# Mutating a nanobody against ribosomal protein L30

The target is 50S ribosomal protein L30 from Alphaproteobacteria: MGTIKVTQVKSPIGRRKDQRETLVGLGLNKLHRTRVLADNPATRGRVEKVKHLVVFETLDGAETAKG

The starting nanobody, numbered sequentially along its chain, is: EVQLVESGGGLVQPGGSLRLSCAASGRTSSLVLMAWFRQAPGQEREFVAGIDLFGGDTLYADSVRGRFTNSRDNSKNTLYLQMNSLRAEDTAVYYCAATRTFSPDGRKRPSFYKYWGQGTLVTVSS

Modelled complex:
């Protein structure tokens, strides 16, 4: 099981409420904040919803030991 | 590591069709973007078509929109480029590229892609 490293790079101002709530649900409540999340279908769906506001990278399980 | 191998290039007459394949092997489950780039002699490498493996959406250069179709076969780990209505200006070496990183602004930039194939030559000539 891998991880997804997600960084918020664009402001949600002017975006729909559900997109803003999705960012907060991912723990992305400030520009340039980074989170490392489990790579599963639910998380992928949330990231996909806000992919225009974030940079993300998929990491395999070995990378999670660092951080 | 990820390896990309292109195939399907060749000589075709104007107006003809050709289908390119890019076979991906290795740690492919981490890939989030795959794309085709091309380079004609004396030209810089240019974006042709790409697919977001995370959400499945496709992006095309204006010069190929309506003529080229990008698709993939998840069971074979293969990206396809169907090229129809080919023109002499489509003559180039076509490269498959991939990356593990998504950026909303980087999809058309060669520098955002970490993994590259060796290229396959497409020649459109009478």
């Amino acid at each position: 099981m891998g991880t997804i490293k997600v960084t918020q790079v664009k402001s949600p101002i002017g975006r729909r409420k559900d997109q803003r709530e999705t960012l907060v649900g991912l723990g992305l409540n400030k520009l340039h904040r980074t989170r490392v999340l489990a790579d599963n279908p639910a998380t992928r769906g949330r990231v996909e919803k806000v992919k225009h506001l974030v940079v993300f990278e998929t990491l395999d399980g070995a990378e999670t030991a660092k951080g | 590591e990820v390896q990309l191998v292109e195939s399907g290039g060749g000589l075709v007459q104007p107006g003809g069709s050709l289908r390119l394949s890019c076979a991906a092997s290795g740690r492919t489950s981490s890939l989030v973007l795959m794309a085709w780039f091309r380079q004609a002699p004396g030209q810089e490498r240019e974006f042709v078509a790409g697919i977001d493996l995370f959400g499945g959406d496709t992006l095309y250069a204006d010069s190929v929109r309506g003529r080229f179709t990008n698709s993939r076969d998840n069971s074979k780990n293969t990206l396809y480029l169907q090229m129809n209505s080919l023109r002499a200006e489509d003559t180039a070496v076509y490269y498959c590229a991939a990356t593990r990183t998504f950026s909303p602004d980087g999809r058309k930039r060669p520098s955002f892609y970490k993994y590259w194939g060796q290229g396959t030559l497409v020649t459109v000539s009478s």

Every structure and outcome described here comes from computational prediction, and none has been measured.

## The three loops at the target's strand and helix

What happens when the binder's CDR3 loop takes the mutation Phe102Thr?

Predicted binding is reduced, so the starting design remains the parent sequence, the best so far and the basis of the next mutant. Phe102 rests against target Lys51 and Phe56 and shares a backbone hydrogen bond with Phe56. Threonine loses only the Lys51 contact, while binder Pro104 gains one with target Lys10. Threonine's branched, polar side chain may itself be a poor fit.

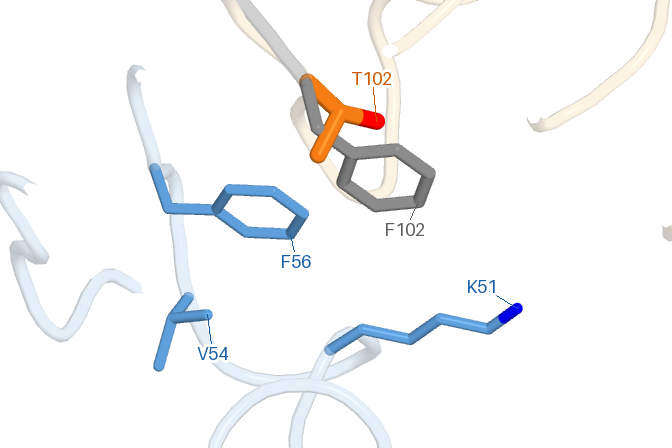
Phe102Thr is shown with the old side chain in gray, the new one in orange, and target Lys51, Val54 and Phe56 in blue. Here and below, any dashes link polar atoms that lie close in one sampled model; the discussion ignores those that don't recur across predictions.

What does reversing a CDR2 charge with Asp52Lys do?

It is expected to hurt and is dropped. Asp52 forms a salt bridge with target Lys51 while lying near the negative target Glu48. Lysine inverts this, pairing with Glu48 and facing a like charge in Lys51. Pairing with Lys51 appears to be the more valuable arrangement.

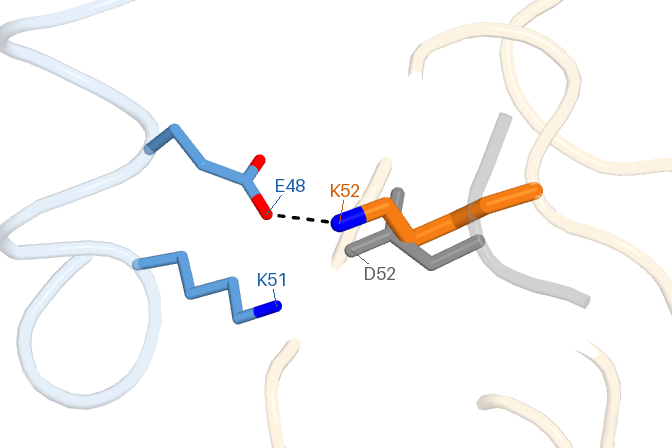
Asp52Lys is shown beside target Glu48 and Lys51.

How does Leu31Asn in CDR1 fare?

This mutation is predicted to be harmful and is not kept. Leucine only grazes target Thr58, whereas asparagine makes hydrogen bonds to target Arg44 and, through its backbone, Thr58. Binder Thr28 also meets target Asp60. However, binder Ser30 loses its bond to Thr58, and binder Val32 leaves target Phe56 and Thr58, which may outweigh the gains.

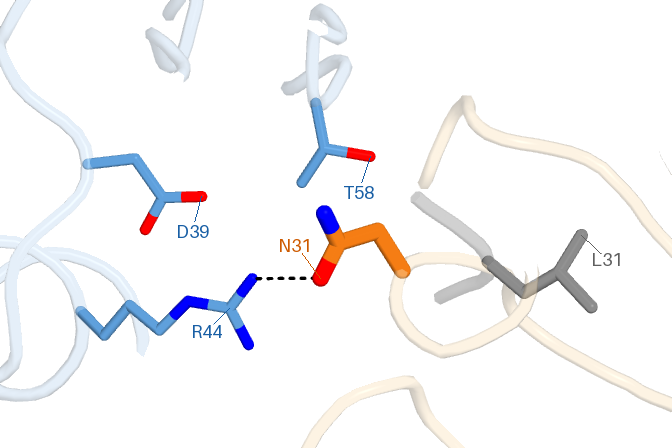
Leu31Asn is drawn with target Asp39, Arg44 and Thr58.

What if Phe102Gly removes the CDR3 side chain altogether?

Predicted binding is essentially unchanged, and the parent sequence stays. The ring's packing disappears, but the backbone bond to target Phe56 survives. Binder Ser29 gains a backbone hydrogen bond to target Arg44, and binder Pro104 contacts target Lys10. The ring thus seems dispensable, suggesting that threonine's problem lies in what it adds.

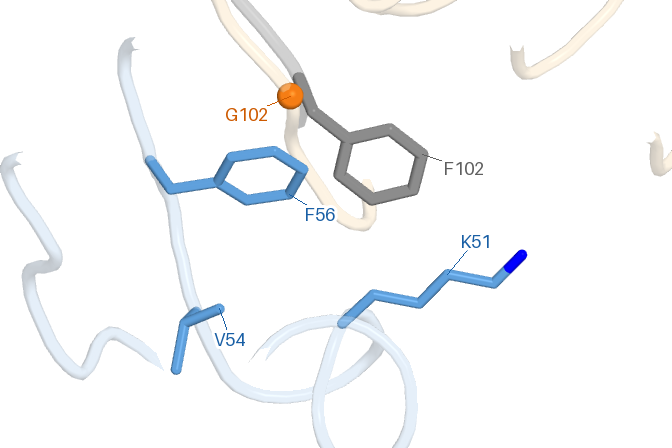
Phe102Gly appears with target Lys51, Val54 and Phe56.

What follows from Val32Ala in CDR1?

The mutation is expected to hurt, so valine stays. Val32 nestles against target Phe56 and Thr58, while the shorter alanine scarcely reaches Phe56. The salt bridge from binder Arg100 to target Glu57 is also lost. This position probably needs enough nonpolar bulk to meet the target's ring.

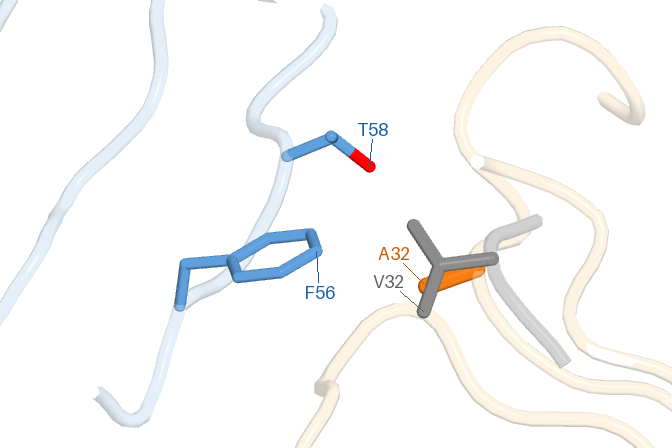
Val32Ala is shown next to target Phe56 and Thr58.

## Charge and shape in CDR2 and CDR3

Does lengthening a CDR2 acid with Asp57Glu make a difference?

It is predicted to be harmless, though it is not adopted. Both acids form a salt bridge with target Lys51, whose flexible side chain can presumably accommodate either length.

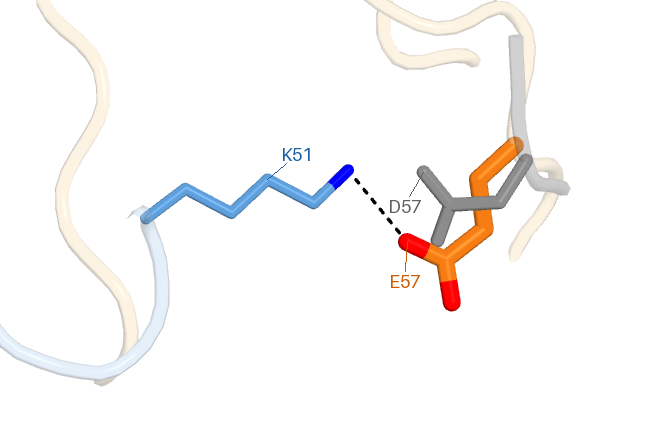
Asp57Glu is drawn with target Lys51.

How does a mutant combining Gly55Thr in CDR2 with Arg100Ser and Thr101Asn in CDR3 compare?

Predicted binding is reduced, and all three are discarded. In the parent sequence, the Gly55 backbone bonds to target Glu48, Arg100 pairs with target Glu57 and the Thr58 backbone, and Thr101 brushes the target strand. The mutant cannot be placed reliably on the target, so its contacts are unknown and no single mutation can be blamed.

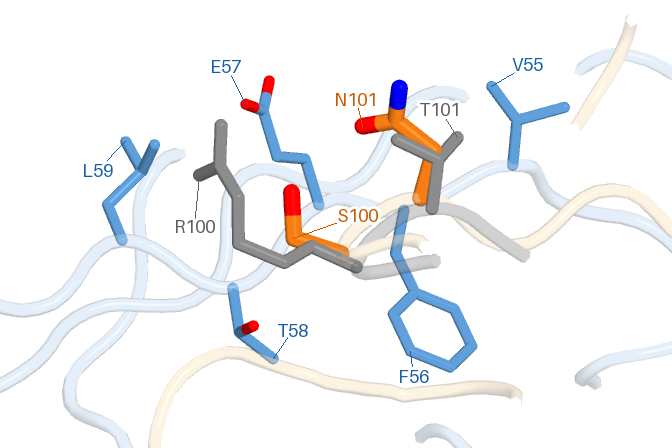
Arg100Ser and Thr101Asn are shown along target residues Val55 to Leu59.

What is the effect of Pro104Gly in CDR3?

Predicted binding is about the same, and proline is retained. Its ring lies against target His52, whereas the flexible glycine makes no lasting contact. Binder Phe54 picks up packing with target Glu48, which may offset the loss.

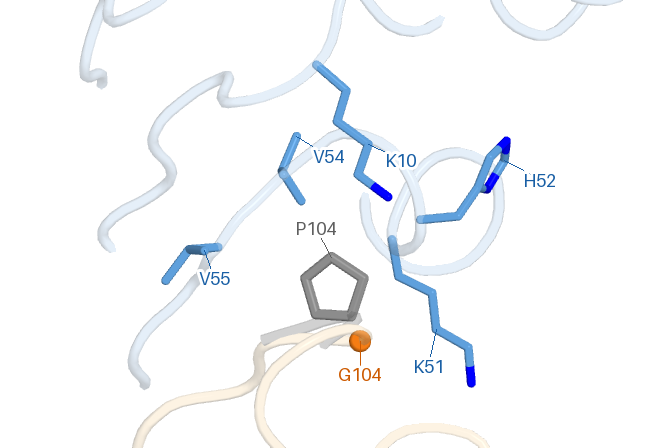
Pro104Gly appears with target Lys10, Lys51, His52, Val54 and Val55.

What happens when Arg100Asn removes a CDR3 charge?

The change is predicted to be harmless, leaving the parent sequence in place. The salt bridge to target Glu57 becomes a hydrogen bond. Backbone pairing with target Thr58 persists, and asparagine adds its own bond to that backbone. A neutral polar side chain apparently serves about as well.

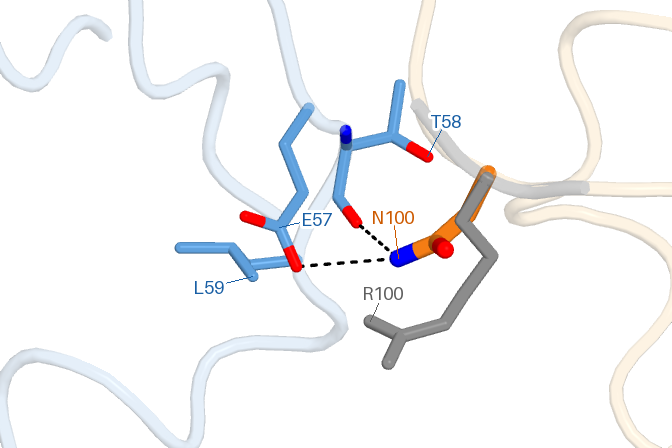
Arg100Asn is shown beside target Glu57, Thr58 and Leu59.

What about Asp52Trp in CDR2 together with Thr101Pro and Asp105Met in CDR3?

This set is predicted to be very harmful and is rejected. It removes the acids at positions 52 and 105, which pair with target Lys51 and Lys10, and no dependable model of the complex emerges. Lost charges, tryptophan's bulk and proline's constraint on the backbone could all contribute.

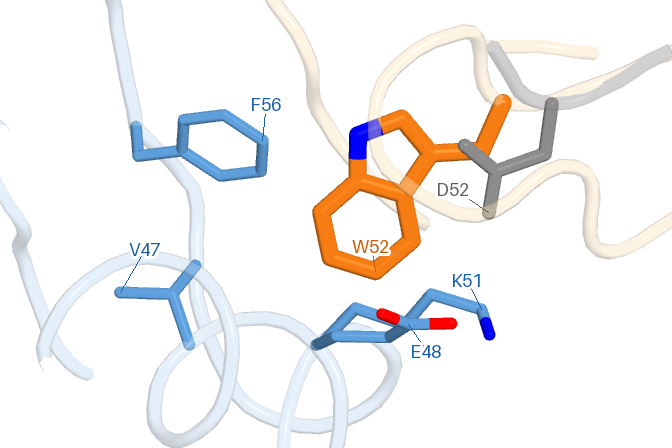
Asp52Trp is drawn with target Val47, Glu48, Lys51 and Phe56.

## The patch around target Phe56 and Lys51

How does Phe54Leu in CDR2 affect the design?

It leaves predicted binding roughly unchanged and is not carried forward. Phe54 touches target Ile4, Arg44, Val47 and Phe56, while leucine keeps only Phe56. Binder Ser29 gains a backbone bond to Arg44, and binder Val32 loses contact with target Thr58. An aromatic ring seems unnecessary here.

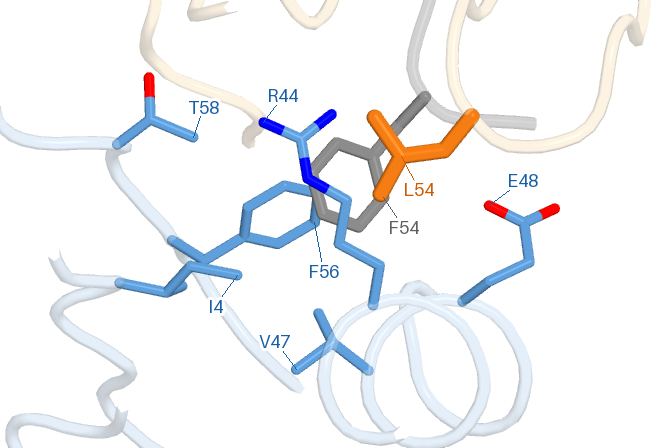
Phe54Leu is shown among target Ile4, Arg44, Val47, Glu48, Phe56 and Thr58.

And Phe54Ile at the same position?

Predicted binding is improved, and this mutant becomes the parent sequence. Isoleucine gives up target Ile4 and Val47, keeps Arg44 and Phe56, and adds Glu48. Binder Ser29 and Val32 respond just as they do with leucine, so the advantage may come from isoleucine's shape, which touches both the target's helix and its strand.

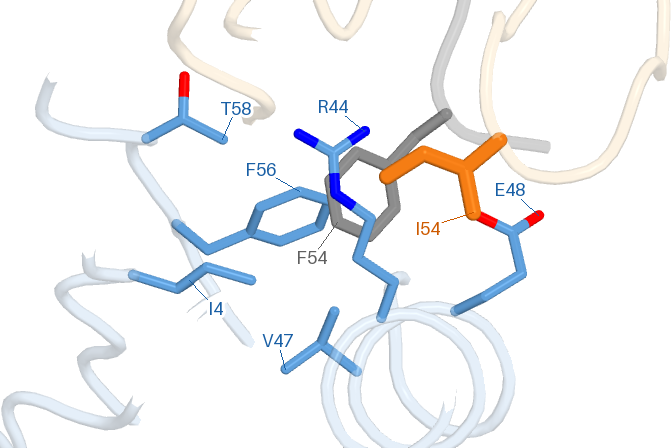
Phe54Ile is drawn with target Ile4, Arg44, Val47, Glu48, Phe56 and Thr58.

What comes of adding Ser29Thr in CDR1 with Gly55Ser and Asp57Phe in CDR2?

Together they are expected to hurt, and none is kept. Position 29 loses its backbone bond to target Arg44, position 55 trades its bond to target Glu48 for a faint touch on Lys51, and position 57 loses its Lys51 salt bridge. Binder Val32 and Ile54 also lose some packing. A salt bridge gained between binder Arg27 and target Asp60 apparently cannot compensate.

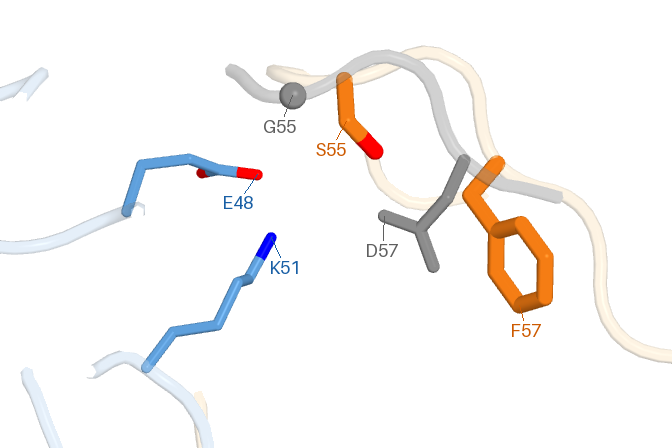
Asp57Phe and Gly55Ser appear with target Glu48 and Lys51.

How do Asp57Gln in CDR2 and Phe102Ile and Arg107Gln in CDR3 work together?

Predicted binding is greatly reduced, so the parent sequence stands. Gln57 makes a hydrogen bond to target Lys51 in place of a salt bridge. Ile102 keeps target Phe56 but leaves Lys51, and Gln107 removes a positive charge near that lysine. Binder Arg27 and Pro104 gain contacts. Weaker attraction to Lys51 and threonine-like branching at position 102 are plausible causes, but neither is isolated.

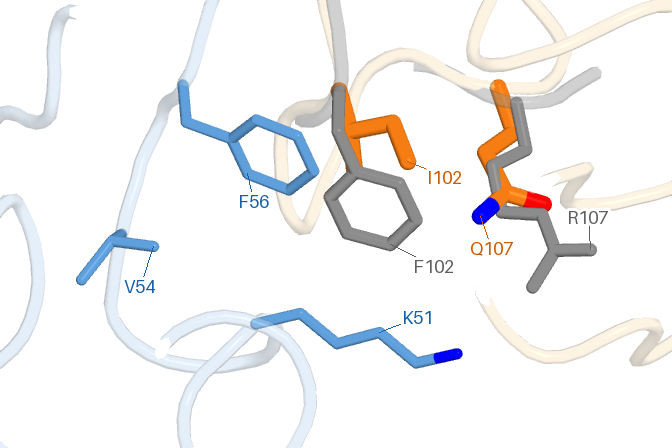
Phe102Ile and Arg107Gln are shown with target Lys51, Val54 and Phe56.

## Along the CDR3 loop

What does Phe112Leu, near the end of CDR3, do?

It is predicted to be helpful and joins the parent sequence. Neither residue makes a persistent contact with the target, so the contacts do not explain the gain.

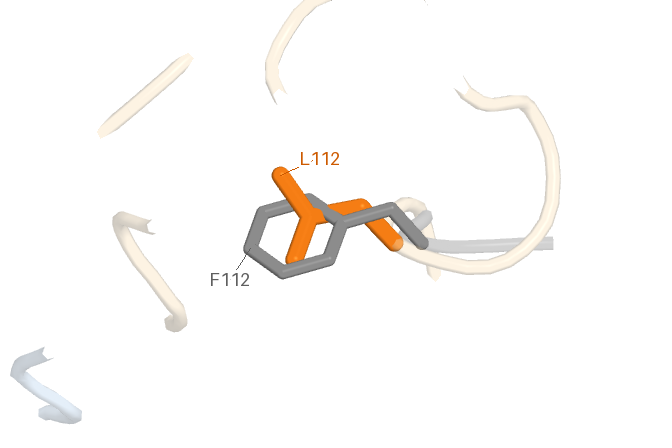
Phe112Leu is shown with no target residue close enough to draw.

What results from Ser30Gly in CDR1 with Thr99Ser and Pro104Asp in CDR3?

The combination is expected to help, and all three are carried forward. Gly30 preserves the backbone bond to target Thr58, and position 99 still has no stable contact. Asp104 stays against target His52 but gives up proline's contacts with Val54 and Val55. Binder Ser103 now meets Val55, while binder Ile54 leaves target Arg44. These exchanges point to no single cause.

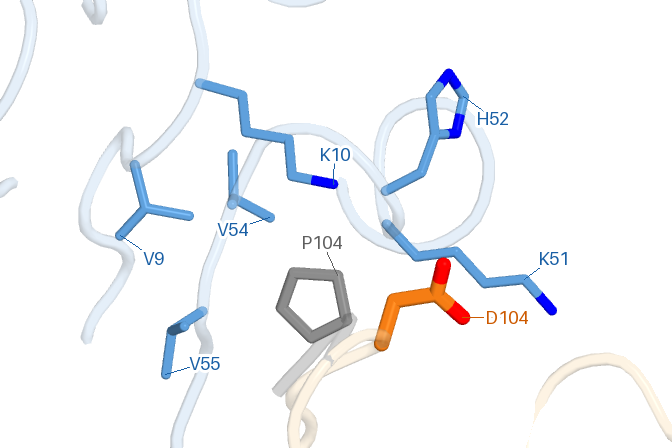
Pro104Asp is drawn with target Val9, Lys10, Lys51, His52, Val54 and Val55.

How does the neighboring mutation Ser103Trp turn out?

It is predicted to be very harmful, and serine stays. Ser103 fits against target Val55, whereas the mutant has no reliable placement on the target. Tryptophan is probably too large for this spot.

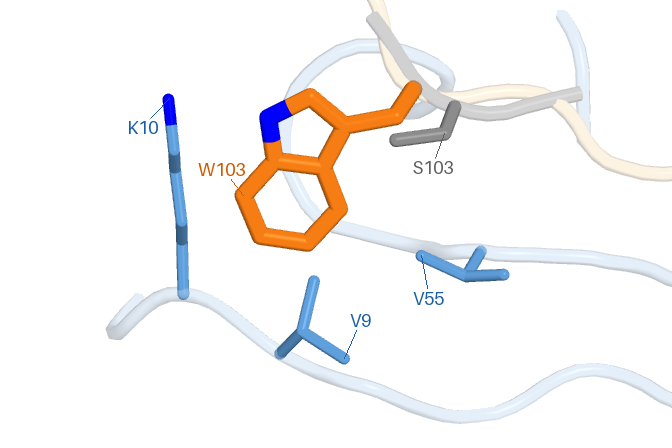
Ser103Trp appears with target Val9, Lys10 and Val55.

## The interface as a whole

The best design carries Ser30Gly, Phe54Ile, Thr99Ser, Pro104Asp and Phe112Leu. Its interface is modelled with confidence, and predicted binding is greatly improved over the start.

Its sequence is: EVQLVESGGGLVQPGGSLRLSCAASGRTSGLVLMAWFRQAPGQEREFVAGIDLIGGDTLYADSVRGRFTNSRDNSKNTLYLQMNSLRAEDTAVYYCAASRTFSDDGRKRPSLYKYWGQGTLVTVSS

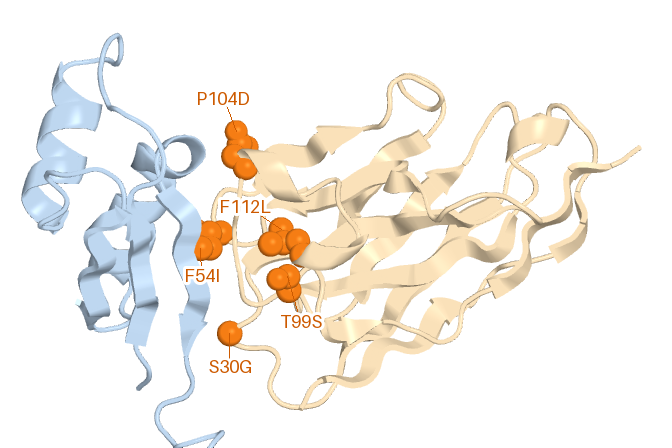
The whole complex shows the target in pale blue, the binder in pale orange, and side chains that differ from the start as orange spheres.

What, then, does this target want from a binder?

The predictions favor backbone hydrogen bonds to the target's strand, from binder positions 30 and 100 to Thr58 and from 102 to Phe56. The side chains there have some freedom: arginine or asparagine at 100, and phenylalanine or glycine at 102. Acids at binder positions 52 and 57 suit target Lys51, while binder Asp105 pairs with target Lys10, and binder Arg27 and Arg100 with target Asp60. Against target Phe56, the models favor the medium-sized nonpolar side chains of binder Val32 and Ile54. Leucine is preferred to phenylalanine at binder position 112, for reasons that remain unclear.

In the binder, the predictions argue against lysine at 52, alanine at 32, asparagine at 31, threonine at 102 and a side chain as bulky as tryptophan at 103. They also disfavor every tested combination that removes an acid facing target Lys51.